# Side-chain requirements of a minibinder against a Bacillota ABC transporter

The target is an ABC transporter from Bacillota, possibly a single domain of it, with the sequence: MGDIRFEGISKSFGGVAAVNGLNLTISEGEIYALLGHNGAGKTTTLRLLLGLLEPDDGTVTVFGSHPIKDGSTVRGMCGVLSEDVGLYESMTVLDNLMYYADIYGMSRAESDGRIDELLRTFAMQDKKRALVKGLSTGMSKKTALIRAMLHNPRILILDEPTNGLDPVSTADLRAMLLRLAKEQGTTIIMTTHNLEEVQKICDKITVLRHGQNIFTGLIAALEDSGHYMERGQFSLEKLYMELEQGAGRK

The starting design is a 93-residue minibinder: MKKEEREKIFELLEKFAREMLKRLKKKHPKLRKYFRKKFWKVFEKFKKNAVNPGDDELYNLLYELLEAVAENDIDLFFEYEFYAFLDRLARRA

Folding the sequences together gives this model.
Amino acid sequence: MGDIRFEGISKSFGGVAAVNGLNLTISEGEIYALLGHNGAGKTTTLRLLLGLLEPDDGTVTVFGSHPIKDGSTVRGMCGVLSEDVGLYESMTVLDNLMYYADIYGMSRAESDGRIDELLRTFAMQDKKRALVKGLSTGMSKKTALIRAMLHNPRILILDEPTNGLDPVSTADLRAMLLRLAKEQGTTIIMTTHNLEEVQKICDKITVLRHGQNIFTGLIAALEDSGHYMERGQFSLEKLYMELEQGAGRK
Amino acid sequence: MKKEEREKIFELLEKFAREMLKRLKKKHPKLRKYFRKKFWKVFEKFKKNAVNPGDDELYNLLYELLEAVAENDIDLFFEYEFYAFLDRLARRA
């Protein structure tokens, strides 16, 4: 069983700390959420994990590999979906997927089989030859998630994955993520403002403020705690609001 | 690296760069002209093996292009895709 560890990680830009002595641990197979306001250090944390930034101090390990020293190994274990889906709109779904399979170094036989498997699994077979520019936002996000899964990553990194989705598409994406984590053991790390979805799907959360971990908790333990209750049920929104008001600051 | 593999990665990088330049045309037509000229020169050096995938000249130009498209907030996926190109070329797995 492996983990992802940040131990005393710091990174500054122009004298301003983006992360400051950050500690966190993510277990293999967890659905994990990194919460906080814009500027709290969420994206910087993801960049440090992926080896896209070198820390000023501290260490990051990703299932035993170092993101800077072993960067291609770490990034090869990861699939990424961000707020901008990054698909080539004038190409078909198939053309986009083949393009990225080439980047990952997959053979044609591997690519053909894997693409058809993923399209079937996520009910996108009828869009295989459709131009991306004609897809709904939800279908574009599904295509980008399929792209992220092409090379069968151990870690899926999602930056604002439900932003801009209607309720049906959000529920569809949620089902896809649960299936990947619970059935295939994929570790999922997301940043999001959608606390309702976090409460529904995530195992563990960390709240960042000014680049520091100010709270870490297991959703199941919080639900059993009797704290942060609204109408007799745990409310992540209530916990988050109390942290923002400084009640848990010290 | 085999010649065929180098040429394939070059084609992938060229397609990436063309898409980013297209995005600049809508927002920043003067910057698009600047990058198109610079990118063409660097890519010709790359074709002639005068610039390697890890050379600062190519990296800096592509990174600057990403920043221009993102308006100083480079999207995580685009930055990750850039490194995926580099990993493919270097085979540093």

The site combines a hydrophobic patch (target Leu46, Leu50, Leu52 and Val80) with a helical face bearing target Tyr99, Tyr100, Asp102 and Ile103. Binder helix 4 spans both and forms salt bridges with target Arg47 and Arg75, while helix 1 rests against target Tyr88, Tyr99 and Asp102.

All structures and outcomes described here are computed predictions, not measurements. Each variant is made from, and compared with, the best design so far, called the template. Replacements always refer to the binder.

## Helix 4 and its flanking contacts

The first variant combines p.Tyr80Phe and p.Phe85Leu, and ranks higher than the starting design. Without its hydroxyl, binder residue 80 gives up hydrogen bonds to the backbone of target Arg75 and Cys78, but the ring still lies against target Leu50, Arg75 and Val80 and now also Cys78. Binder Leu85 keeps target Ile103 and releases Tyr99. A nonpolar ring appears sufficient at position 80, although neither replacement can be credited alone. Both enter the template.

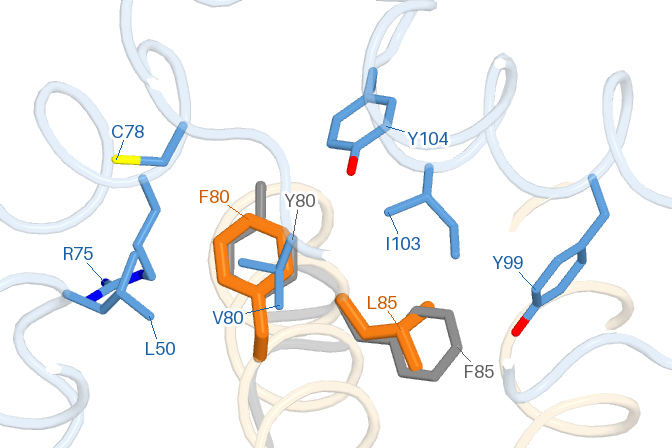
Replacements p.Tyr80Phe and p.Phe85Leu, with old side chains in gray, new ones in orange, and target residues including Leu50, Cys78, Val80 and Ile103 in blue. The close-ups each come from a single predicted structure, whose polar contacts are dashed; the description keeps to bonds found in a majority of the models.

With p.Phe16Ile, p.Glu19Lys and p.Phe80Trp, the design ranks lower. In binder helix 1, residue 16 remains marginal, and Lys19 stays on target Tyr88 while adding a hydrogen bond to the Gly86 backbone. Binder Trp80 meets the same partners as phenylalanine, but binder Phe78 and Leu85 lose target Gly86 and Ile103, respectively. The larger ring may disturb the seating of helix 4, though its effect is not isolated.

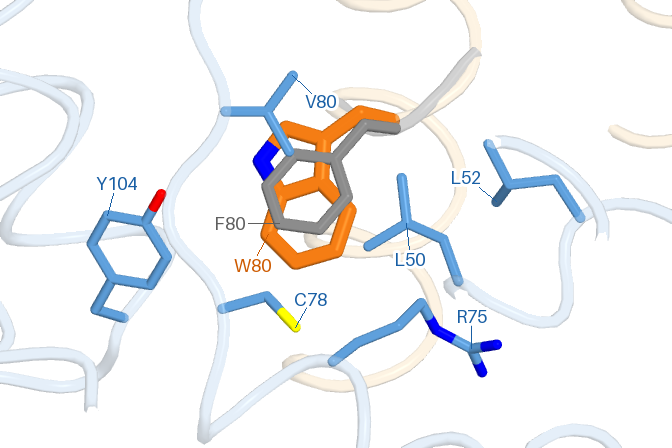
Replacement p.Phe80Trp among target Leu50, Arg75, Cys78 and Val80.

Together, p.Asp75Glu, p.Leu76Ile and p.Arg88His leave the ranking essentially unchanged. Glu75, in the binder loop before helix 4, trades a hydrogen bond to target Ser82 for packing against Ser82 and Asp84, close to the like charges of target Glu83 and Asp159. Binder Ile76 exchanges target Val80 for Arg47 and Leu50, and binder His88 loses the arginine's hydrogen bond to the target Asp102 backbone. Gains and losses may cancel, and the template is retained.

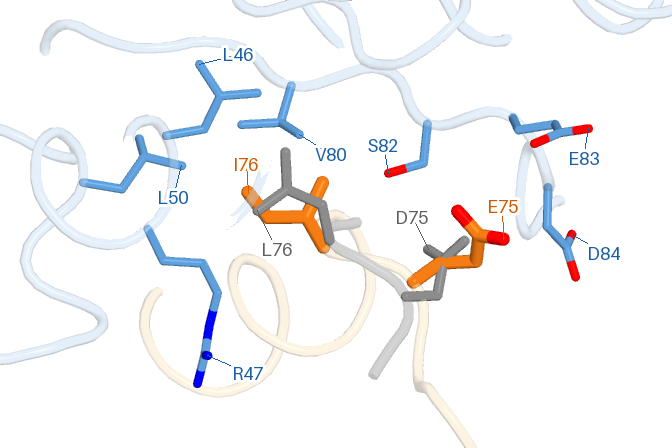
Replacements p.Leu76Ile and p.Asp75Glu beside target Leu46, Arg47, Leu50, Ser82 and Asp84.

A variant carrying p.Lys15Gln, p.Ile74Asp and p.Asp87Tyr ranks far lower. In the template, binder Lys15 lies on target Tyr99, binder Ile74 makes a backbone hydrogen bond to target Arg47, and binder Asp87 touches target Ser72 and pairs with Arg75. Removing that salt bridge is a plausible cost, but the variant cannot be placed reliably on the target, so the cause remains open.

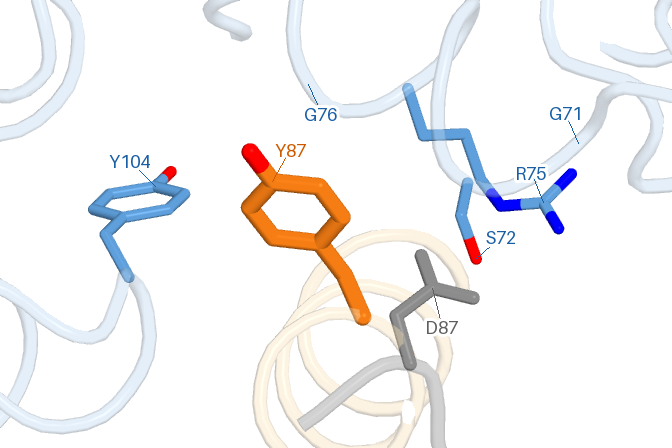
Replacement p.Asp87Tyr with target Ser72, Arg75 and Tyr104.

The single replacement p.Tyr83Gly ranks higher. The helix 4 tyrosine lies against target Leu52 and Arg75, whereas glycine only grazes Arg75. Binder Leu66 takes over from Glu79 against target Leu52, and binder Lys15 reaches target Tyr88, although some other contacts lapse. Removing the ring may let helix 3 settle onto the target. Gly83 is carried forward.

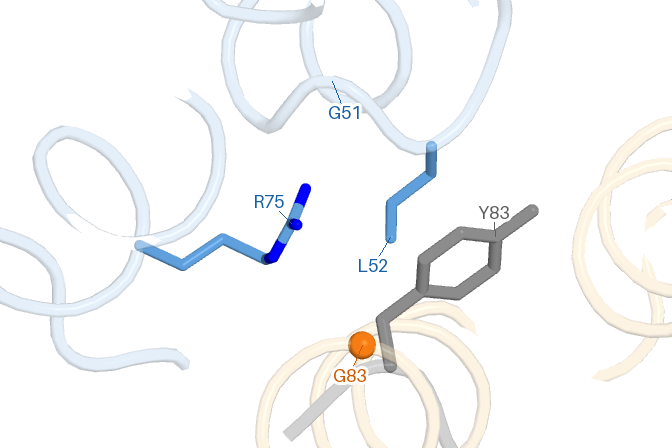
Replacement p.Tyr83Gly next to target Gly51, Leu52 and Arg75.

Introducing p.Phe77Gln, p.Ala84Leu and p.Arg88Tyr gives a variant that ranks higher. Binder Gln77 preserves packing with target Val80 and Arg147 and adds hydrogen bonds to target Tyr100, Arg147 and the Ser82 backbone, suggesting that an amide suits this partly polar recess. Binder Leu84 fills space among target Arg75, Tyr100, Ile103 and Tyr104 that alanine scarcely reaches. Binder Tyr88 gives up the arginine's hydrogen bond and lies across target Asp102 and Ile103. Their contributions cannot be separated, and all three join the template.

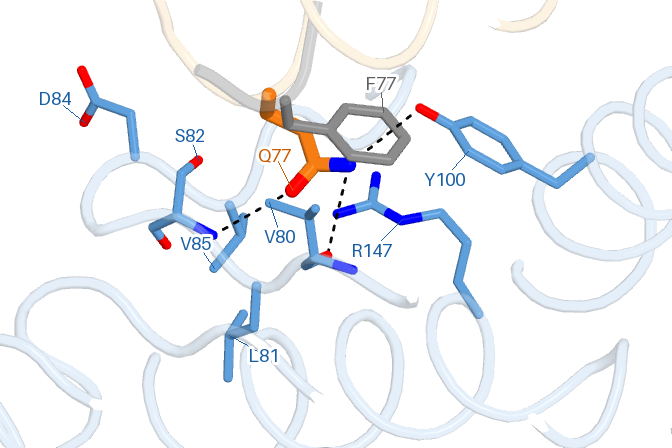
Replacement p.Phe77Gln surrounded by target Val80, Ser82, Tyr100 and Arg147.

## Helix 1 and the approach to helix 4

The combination of p.Lys8Arg, p.Lys15Pro and p.Glu79Phe ranks far lower. Binder Arg8 keeps the salt bridge to target Asp102, and binder Pro15 still contacts target Met91 and Tyr99, adding Tyr88, but proline lacks a backbone amide hydrogen and may destabilize helix 1. Binder Phe79 touches target Arg47 without the glutamate's charge pairing, and binder Ala70 leaves target Leu52 and Leu53. Helix strain and the lost salt bridge could both contribute.

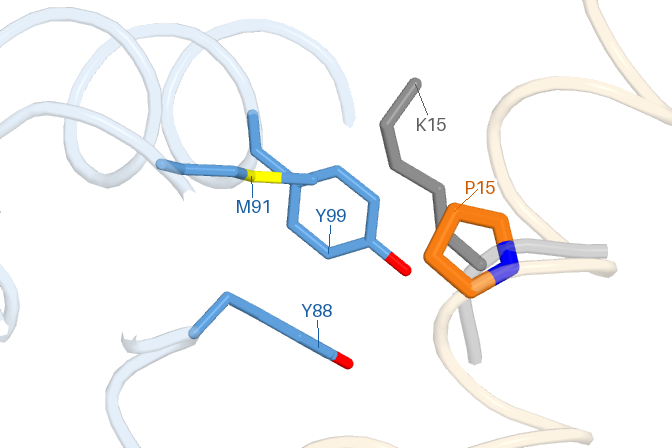
Replacement p.Lys15Pro facing target Tyr88, Met91 and Tyr99.

When p.Glu79Phe is paired instead with p.Tyr88Met, the variant ranks lower. Binder Phe79 contacts target Arg47 and Leu52, but the salt bridge and the packing of binder Ala70 again disappear. Binder Met88 only brushes target Ile103, where tyrosine covers both Asp102 and Ile103. The recurring losses suggest that glutamate is preferable at position 79, although phenylalanine is never tested there alone.

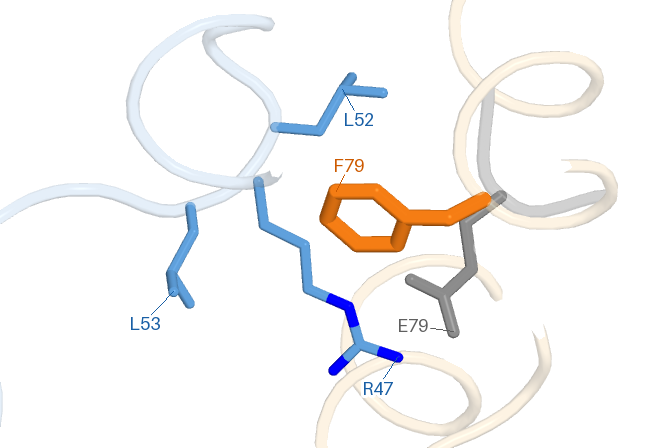
Replacement p.Glu79Phe near target Arg47, Leu52 and Leu53.

On its own, p.Phe78Val ranks lower. The phenylalanine rests on Gly86 and Tyr88 in a target loop, whereas valine makes no lasting contact, and neighbouring binder Gln77 loses its hydrogen bond to the target Ser82 backbone. Valine is probably too short to reach this loop.

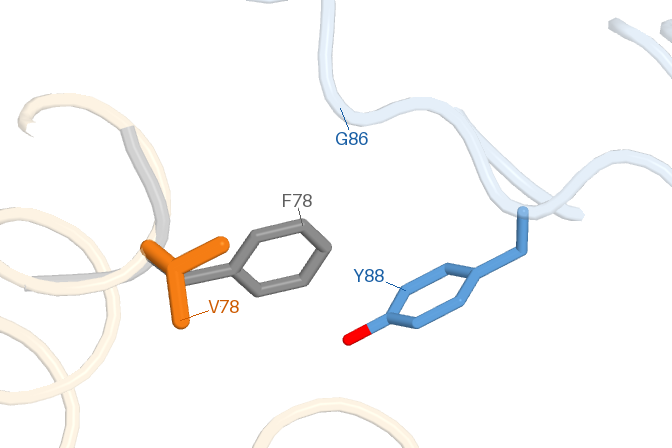
Replacement p.Phe78Val opposite target Gly86 and Tyr88.

The loop replacement p.Ile74Trp ranks lower than the template. Both side chains merely skim target Arg47, so the indole adds little. Binder Arg23 gains target Gly86, but binder Ala70 and Asp73 lose packing against target Leu52 and Arg47, respectively, which suggests that the extra bulk unsettles nearby residues.

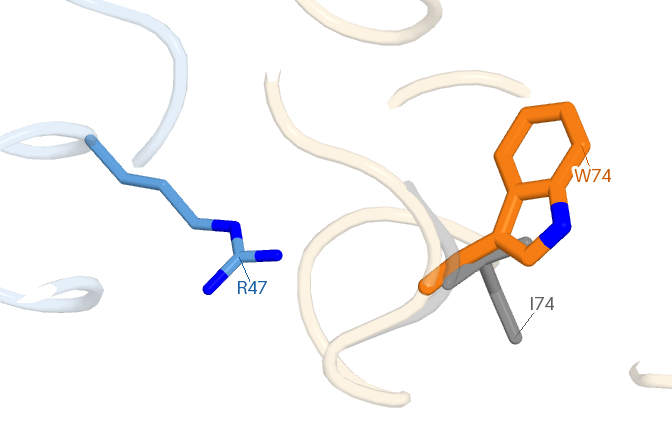
Replacement p.Ile74Trp alongside target Arg47.

## The faces of helices 3 and 4

Combining p.Phe80Gly with p.Tyr88Trp places the variant far lower. No dependable binding arrangement is predicted. Glycine removes the ring that lies among target Leu50, Arg75, Cys78 and Val80, probably leaving a cavity, while tryptophan adds bulk beside target Asp102 and Ile103. Either change could contribute.

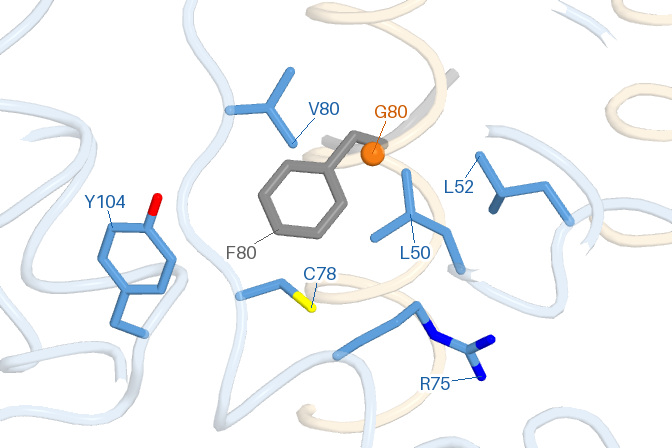
Replacement p.Phe80Gly with target Leu50, Arg75, Cys78 and Val80.

The variant with p.Ala70Glu and p.Leu84Trp ranks far lower. In binder helix 3, Glu70 does not maintain the alanine's contacts with target Leu52 and Leu53. Binder Trp84 loses target Tyr100 and extends to Gly76 and His151, while binder Leu66 and Glu71 leave target Leu52 and Phe13. A charge facing leucines and an oversized ring are both plausible causes.

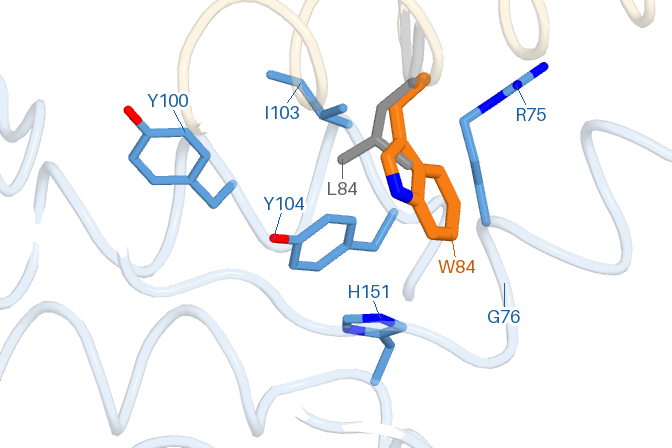
Replacement p.Leu84Trp among target Arg75, Tyr100, Ile103, Tyr104 and His151.

With p.Lys8Leu, p.Leu76Phe and p.Phe80Pro, the design ranks far lower. Its position on the target is too uncertain to assign new contacts. Leucine cannot preserve the salt bridge to target Asp102, phenylalanine may crowd the space at target Leu46 and Val80, and proline both removes the ring at position 80 and may distort helix 4.

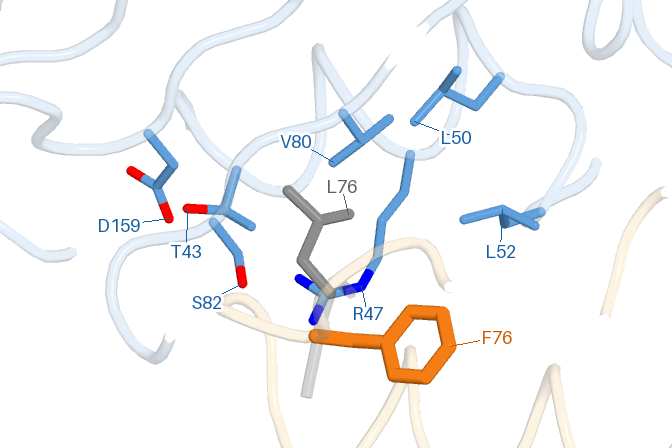
Replacement p.Leu76Phe, with the variant superimposed on the template's pose, near target Thr43, Arg47, Leu50 and Val80.

The pair p.Ala70Ile and p.Leu85Ile ranks lower. Binder Ile70 keeps target Leu52 but exchanges Leu53 for Arg47, and binder Ile85 retains target Ile103. Helix 1 gains contacts at target Gly86 and Asp84 while losing some packing at Met91 and Tyr99, and binder Leu66 leaves target Leu52. These β-branched side chains, less favorable in helices than those they replace, may alter how the binder sits.

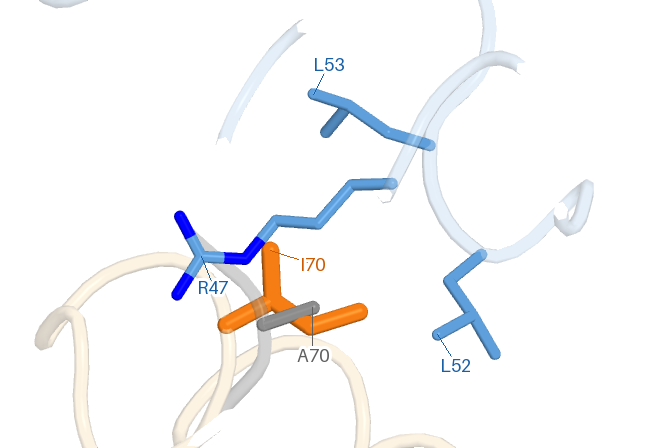
Replacement p.Ala70Ile beside target Arg47, Leu52 and Leu53.

A variant bearing p.Asp75Gln, p.Glu81Met and p.Leu84Tyr ranks far lower. Binder Gln75 removes a like-charge approach to target Asp84 but finds no stable partner. Binder Met81 lies against target Tyr100 and Ile103, forfeiting the glutamate's hydrogen bonds to target Tyr88, Tyr99 and Tyr100. Binder Tyr84, like tryptophan there, loses target Tyr100 and reaches Gly76. The binder shifts and helix 3 loses target Leu52 and Leu53, plausibly through lost polar anchoring, added bulk or both.

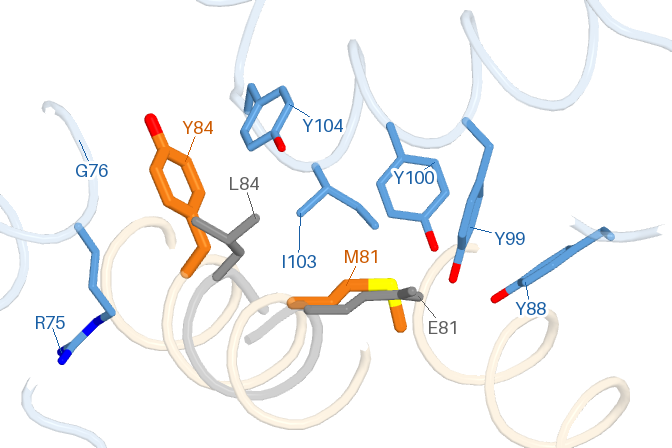
Replacements p.Glu81Met and p.Leu84Tyr with target Tyr88, Tyr99, Tyr100, Ile103 and Tyr104.

## The interface as a whole

The best design carries p.Phe77Gln, p.Tyr80Phe, p.Tyr83Gly, p.Ala84Leu, p.Phe85Leu and p.Arg88Tyr. It ranks far higher than the starting design, and its interface is predicted with confidence.

Its sequence is: MKKEEREKIFELLEKFAREMLKRLKKKHPKLRKYFRKKFWKVFEKFKKNAVNPGDDELYNLLYELLEAVAENDIDLQFEFEFGLLLDYLARRA

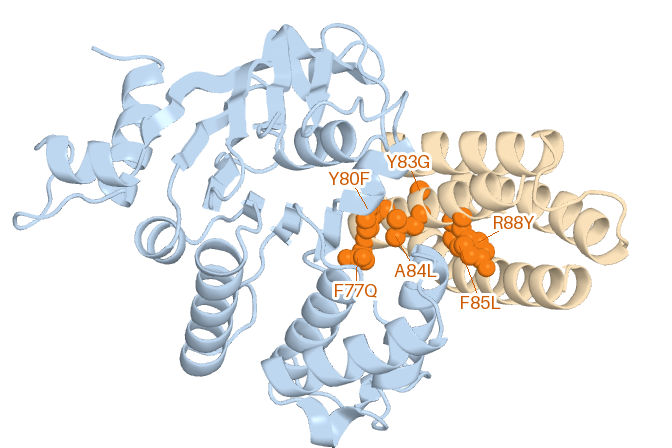
The final complex, with the target in pale blue, the binder in pale orange and side chains that differ from the start as orange spheres.

The predictions favor an interface carried by helix 4, with nonpolar side chains matched to the available space: binder Phe80 against target Leu50 and Val80, binder Leu84 between target Tyr100 and Tyr104, and binder Leu85 and Tyr88 over target Ile103. The clearest evidence, from single replacements, supports phenylalanine over valine at binder position 78, glycine over tyrosine at 83 and isoleucine over tryptophan at 74. The other preferences are inferred from combined changes.

Polar partners complete the favored arrangement. Binder Gln77 bonds to target Ser82, Tyr100 and Arg147, binder Glu81 engages the target's tyrosine cluster, and binder Lys8, Glu79 and Asp87 pair with target Asp102, Arg47 and Arg75, respectively. A small binder Ala70 appears to keep helix 3 against target Leu52 and Leu53. The predictions disfavor variants that remove these charged anchors, put proline in the contacting helices, strip the ring from position 80, enlarge residue 70 or place a large aromatic at 84.